# Mutating a minibinder against a bacterial four helix bundle protein

The target is a four helix bundle protein from bacteria.

Target sequence: MKYPLEDRCREFADRTIIYCRQLPTDVVTRELVRQLVRSAGSVAANYFEANESLSKKDFLFHLRIARKEAKESELWLYFLRPMEKNSSTNRELQKEANELLRIFTAIIKKSE

Starting binder: MKERLKQIRDVLKRLMKHAKHLSDEGKERILKVLDAIEEKLEEWKKDGGEDDDDKKEIEDILAEVEAYKKKIRKALAQ

Modelled complex:
């Protein structure tokens, strides 16, 4: 059985990494990128773990982490905007992070 | 130099406005970003070539960063 949201989470992480490669290499940008890549990867990892869970408790535990990391990814992207020029990709990624946050919230609400 | 300082001030402003919405772990990560900002500002101060107004602005921003780091550490200690 395939979960379409897994592909979406994987794509979000991949697009985030591609975006980050385009950014300047100064020390401040590099630290912001480190934090963003960690949080974006954590969204996917925790959603995958939720889908592999054996109990409702473990499912919700991982899904709540995925939601938290989606919110943090949106904020790390927002913090990065001053360090770049004229990129619509950042805004698209912020929108996707927010959409993932809302999707996870709906799933959590239905499963609680 | 003015554009570089504007970039840093904008990042700092965004961090100061929104960091409270992060988890305790996220707040610890903000401290790492603040350390990076301090490192960059100290590098610019050492390189010379900037006028006295730029050096004063760098020192003012460094003081703001230190005050904010203390505020975050206090929040994490509760």

Every structure and every effect on binding described here comes from computation, not experiment.

## Candidate 1: H18F

The H18F variant shows greatly improved predicted binding to the target. His18, on the binder's first helix, rests against the target's Leu75, Tyr78 and Phe79, and Phe18 keeps the same neighbors. The gain probably comes from a better chemical match: a polar ring is costly to bury in such a greasy patch, while a hydrocarbon ring is at home there. This candidate becomes the template, the best design so far and the basis for further mutations.

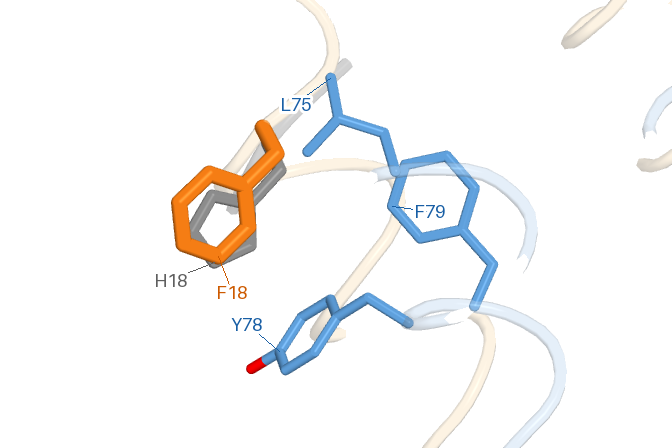
H18F beside the target's Leu75, Tyr78 and Phe79, with the old side chain gray, the new one orange and target residues blue. Here and below, any dashes link polar atoms that lie close in one sampled model; a bond that most other predictions lack is treated as absent in the text.

## Candidate 2: F18L, I37V and E39K

Our model suggests that F18L, I37V and E39K together severely hinder recognition of the target. The binder docks differently. Leu18 leaves the aromatic patch and only grazes the target's Val27. On the second helix, position 37 trades the target's Val28 for Phe79, and position 39 moves its faint contact from Val27 to Tyr78. Smaller hydrophobic side chains may anchor the original arrangement poorly, but no single mutation can be blamed. The template stays.

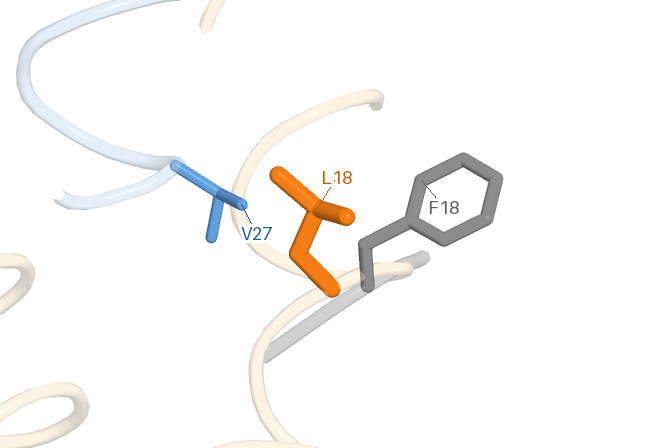
F18L and the target's Val27, with the old binder laid onto the new pose.

## Candidate 3: Q7L, R14I and F18V

Once Q7L, R14I and F18V are introduced, the predicted interaction weakens sharply. In the template, Gln7 and Arg14 hydrogen bond to the target's backbone at Pro82 and Tyr78, respectively, and Arg14 also lies along Tyr78, Phe79 and Pro82. Leucine and isoleucine side chains cannot form those bonds, and valine covers much less surface than Phe18. The variant cannot be placed reliably on the target, so the individual effects remain unclear. All three are discarded.

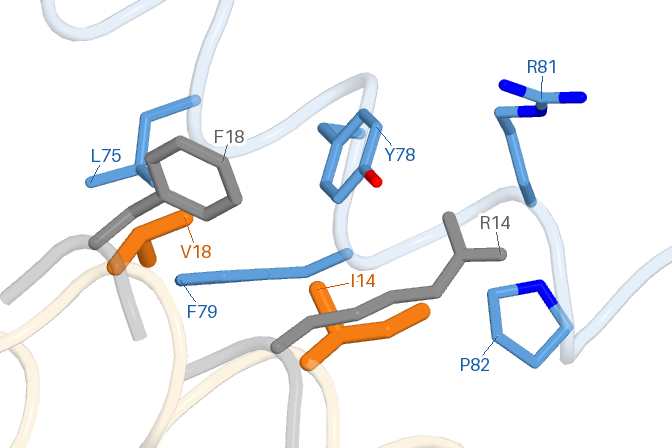
R14I and F18V with the target's Leu75, Tyr78, Phe79, Arg81 and Pro82.

## Candidate 4: L22K

Relative to the template, L22K is predicted to bind far worse. Leu22 sits in the loop after the binder's first helix and nestles against the target's Glu72 and Leu75. Although lysine could in principle pair with Glu72, no dependable docking emerges. The site seems to need leucine's branched, nonpolar shape more than a complementary charge, and Leu22 stays.

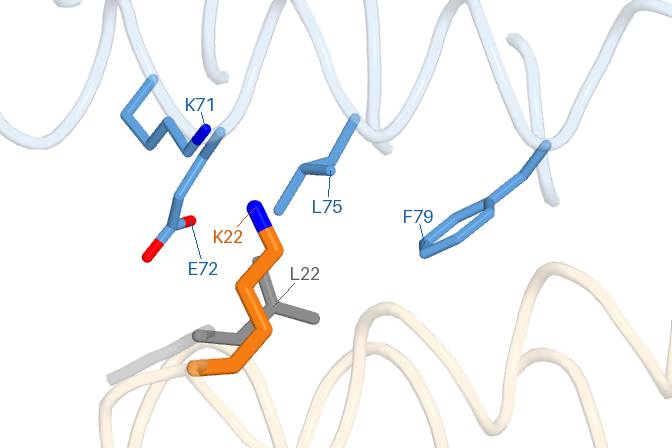
L22K laid onto the template's pose, with the target's Lys71, Glu72, Leu75 and Phe79.

## Candidate 5: V11I, F18H and R29K

The variant carrying V11I, F18H and R29K should bind less tightly than the template, according to the model. Ile11 retains valine's contacts with the target's Pro82 and Met83, and His18 occupies the same patch as Phe18. On the second helix, Lys29 still touches the target's Gln35 and Trp76 and gains a salt bridge with Glu72, but loses arginine's hydrogen bond to Gln35 and its packing against Arg38. The binder's Leu22 and Ser23 also let go of Glu72.

Reversing the favorable H18F probably contributes to the decline, while the other mutations' shares are unknown. None is kept.

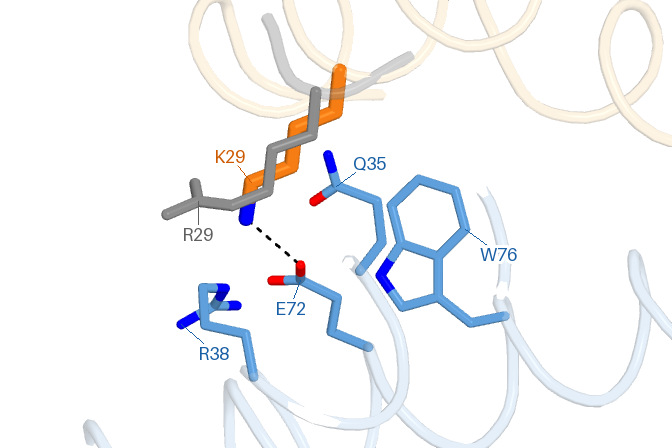
R29K with the target's Gln35, Arg38, Glu72 and Trp76.

## Candidate 6: G26A

The G26A variant shows drastically reduced binding in the prediction. The binder's Gly26, early in the second helix, only brushes the target's Glu72 and Trp76, yet adding a methyl group leaves the model unable to settle on a complex. There may simply be no room for a side chain here, a reminder that a light contact can still be a sensitive one. Glycine stays.

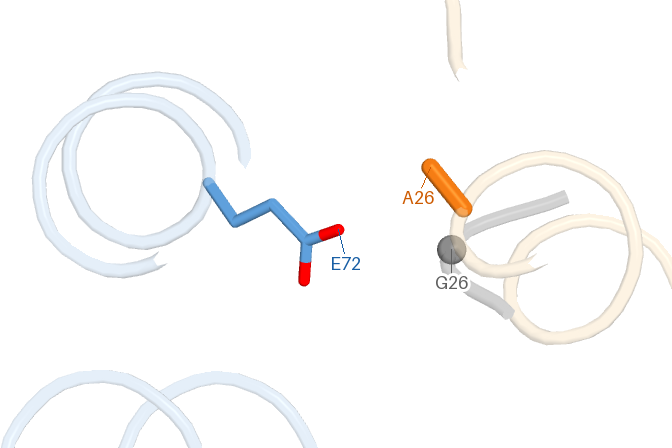
G26A and the target's Glu72.

## Candidate 7: A36E

Our model suggests that A36E strongly hinders recognition of the target. Ala36, on the second helix, tucks against the target's Val27, Val28 and Glu31. Glutamate would push a larger, charged group toward the valines and near another negative charge. That mismatch plausibly explains why the variant finds no reliable position, and the mutation is dropped.

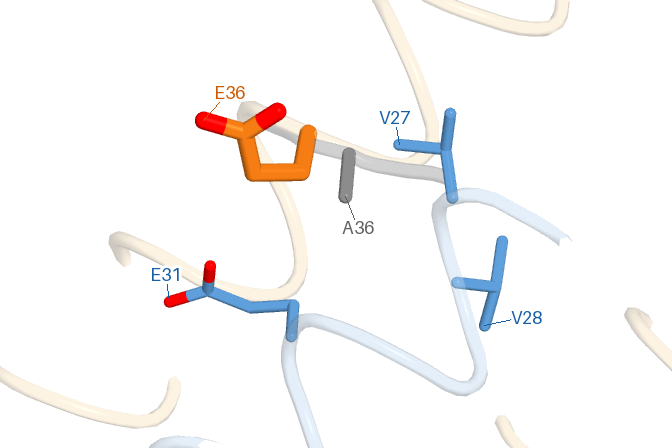
A36E with the target's Val27, Val28 and Glu31.

## Candidate 8: L22P

Once L22P is introduced, the modelled interaction becomes much weaker. Proline is nonpolar, but it lacks the reach that lets Leu22 meet the target's Glu72 and Leu75, and it constrains the loop's backbone. The docking again becomes uncertain. Together with L22K, this suggests that leucine's particular shape matters, so the template keeps it.

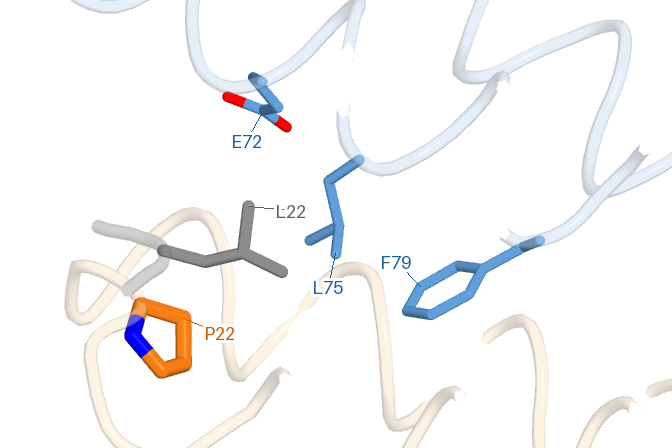
L22P with the target's Glu72, Leu75 and Phe79.

## Candidate 9: L15F

Relative to the template, L15F probably binds far worse, the model indicates. Leu15, on the first helix, leans on the target's Phe79. Phe15 keeps that contact and also reaches the target's Leu32, while the binder's Phe18 slips away from Leu75. The bulkier ring may crowd the interface, which would explain why extra hydrophobic contact fails to help. It is not carried forward.

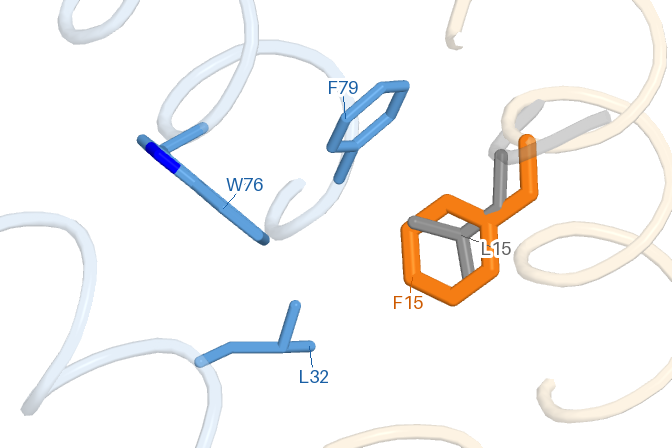
L15F with the target's Leu32, Trp76 and Phe79.

## Candidate 10: Q7V

The Q7V variant is expected to bind about as well as the template. Valine gives up Gln7's hydrogen bond to the backbone of the target's Pro82 and instead settles against Pro82 and Met83. The binder's Lys40 also picks up a contact with the target's Asp26. Nonpolar packing appears to offset the lost bond, but with no clear gain, Gln7 remains.

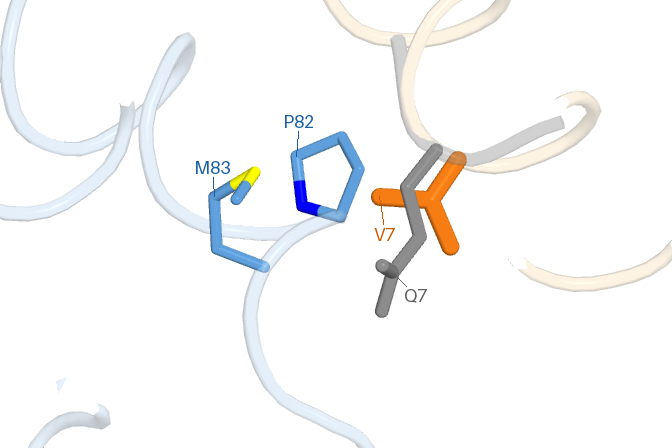
Q7V with the target's Pro82 and Met83.

## Candidate 11: E25K

The E25K variant shows essentially unchanged predicted binding. Glu25, on the second helix, forms a salt bridge with the target's Lys68, whereas Lys25 makes no lasting contact. Exposed salt bridges often contribute little because water competes for both charges, and that may be the case here. The template is unchanged.

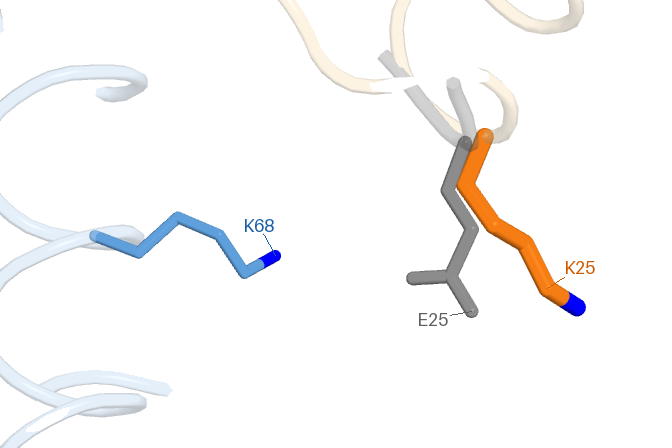
E25K and the target's Lys68.

## Candidate 12: S23N

Our model suggests that S23N badly impairs recognition of the target. Ser23, in the binder's loop, hydrogen bonds to the target's Glu72 through both backbone and side chain. Asparagine can also donate hydrogen bonds, but it is larger and holds its polar group farther out. The variant has no trustworthy placement, which suggests that this spot depends on serine's compact geometry. Ser23 stays.

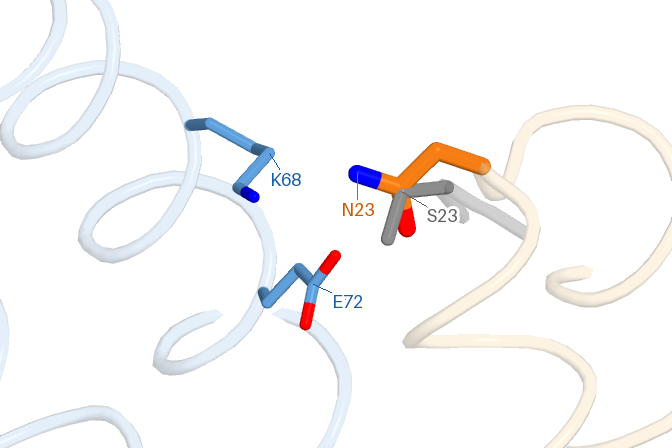
S23N laid onto the template's pose, with the target's Lys68 and Glu72.

## Candidate 13: R29Q

Once R29Q is introduced, the computed interaction weakens dramatically. Arg29 hydrogen bonds to the target's Gln35 and stretches along Gln35, Arg38 and Trp76. Glutamine removes the positive charge close to Arg38, yet the model can no longer dock the binder with confidence. Arginine's reach and its flat, charged tip, well suited to a tryptophan neighbor, probably outweigh any repulsion. The mutation is set aside.

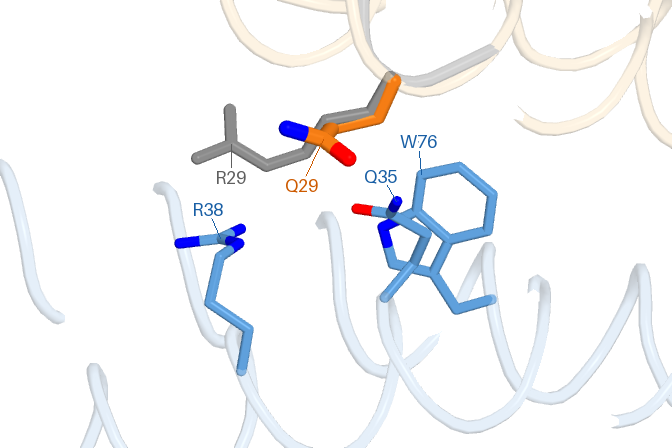
R29Q laid onto the template's pose, with the target's Gln35, Arg38 and Trp76.

## Candidate 14: K40L

Relative to the template, K40L is predicted to bind better. Lys40, on the second helix, touches the target's Val27. Leu40 covers both Val27 and Val28, and the binder's Ile8 gains a contact with the target's Met83. A branched hydrocarbon likely suits these valines better than a flexible, charged chain does. This candidate becomes the template.

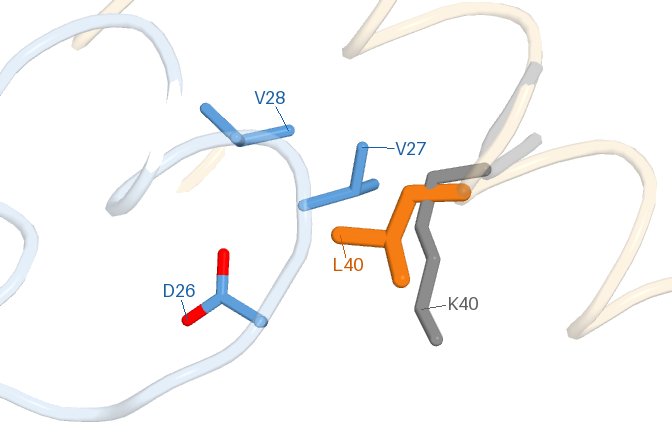
K40L with the target's Asp26, Val27 and Val28.

## Candidate 15: I8R, R14S and E39Q

By the model's estimate, the variant with I8R, R14S and E39Q should bind much less tightly than the template. Arg8 exchanges isoleucine's contacts with the target's Val28 and Met83 for a salt bridge with Asp26. Ser14 still touches the target's Tyr78 and Phe79 but loses the backbone hydrogen bond and the contact with Pro82. Gln39, like Glu39, only skims Val27.

Elsewhere, the binder's Asp10 and Val11 lose Pro82 and its Ala36 loses Glu31, while Arg29 gains a salt bridge with Glu72. The new charge pairs apparently cannot repay the lost packing, though the mutations cannot be judged separately. All are discarded.

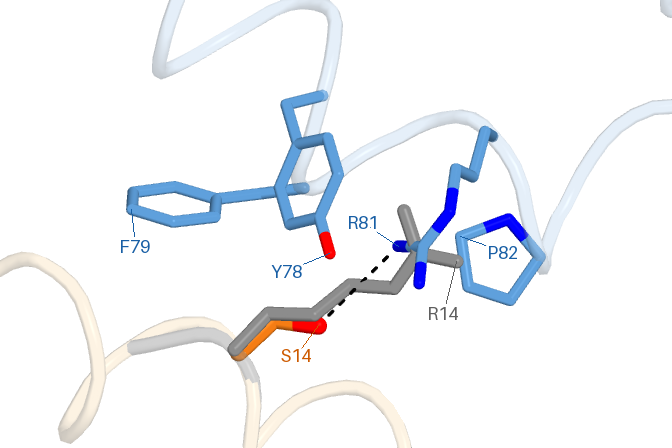
R14S with the target's Tyr78, Phe79, Arg81 and Pro82.

## Candidate 16: E3Y, H21F and I30V

The variant combining E3Y, H21F and I30V shows improved predicted binding. On the first helix, Glu3 and His21 have no stable target contacts, whereas Tyr3 lightly touches the target's Lys85 and Phe21 its Leu75. On the second helix, Ile30 sits against the target's Trp76 and Phe79, while the smaller Val30 only grazes Trp76. The binder's Ser23 registers a backbone hydrogen bond to Glu72, and its Phe18 loses Leu75.

These small, mixed shifts do not clearly explain the gain, and no one mutation can take the credit. All three enter the template.

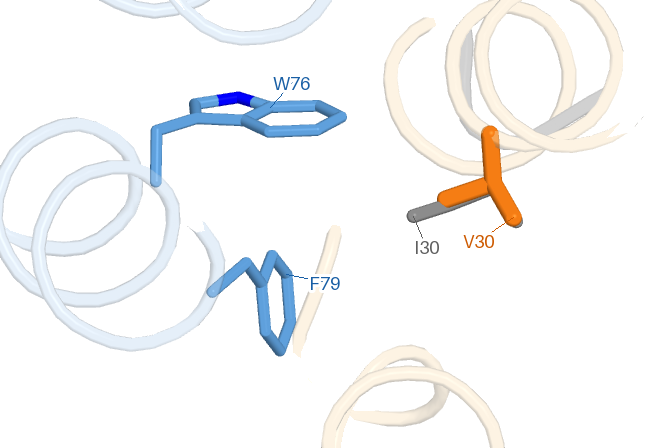
I30V with the target's Trp76 and Phe79.

## Candidate 17: L15V

Our model suggests that L15V has little effect on recognition of the target. Val15 keeps leucine's contact with the target's Phe79, and the binder's Val30 sits more firmly against Trp76. Alongside L15F, this implies that position 15 tolerates a smaller aliphatic side chain more readily than a large ring. The template retains Leu15.

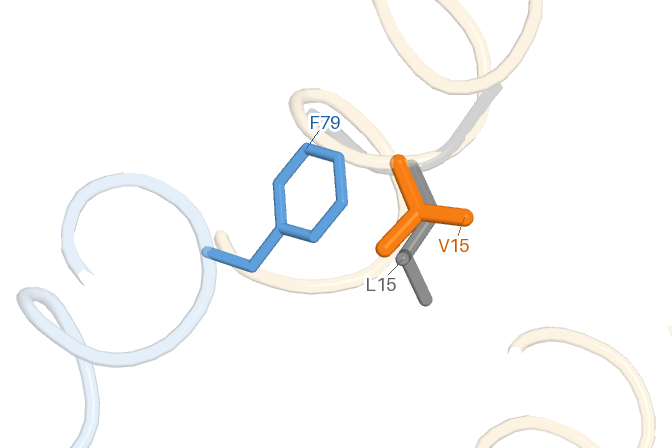
L15V and the target's Phe79.

## The final design

The best design is candidate 16, which carries E3Y, H18F, H21F, I30V and K40L. Its interface is modelled with confidence, and it is predicted to bind far better than the starting binder.

Final binder: MKYRLKQIRDVLKRLMKFAKFLSDEGKERVLKVLDAIEELLEEWKKDGGEDDDDKKEIEDILAEVEAYKKKIRKALAQ

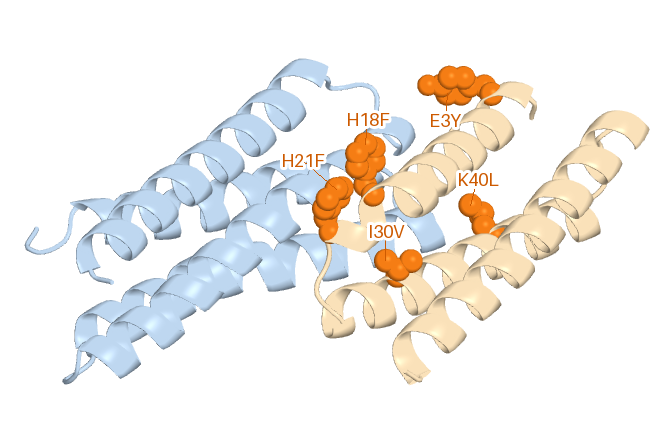
The final complex, with the target pale blue, the binder pale orange and side chains that differ from the start shown as orange spheres.

## What this target wants from a binder

The predictions favor well-fitted hydrophobic coverage of two areas. At the target's Tyr78 and Phe79, that means phenylalanine at binder position 18 and a modest aliphatic side chain at 15. At the target's Val27 and Val28, it means leucine at 40 and a small alanine at 36. The binder's Ile8, Val11, Val33 and Ile37 extend the nonpolar surface, though none was mutated alone.

Around the target's Glu72 and Trp76, the predictions favor specific shapes: leucine at binder position 22, serine at 23, glycine at 26 and arginine at 29. The binder's Arg14, bonded to the backbone of the target's Tyr78, also looks worth keeping, although it was only replaced alongside other mutations. Positions 7 and 25 are more forgiving.

The modelled results argue against adding bulk at binder positions 15, 23, 26 and 36, placing lysine at 22 or glutamate at 36, and giving up close packing for salt bridges.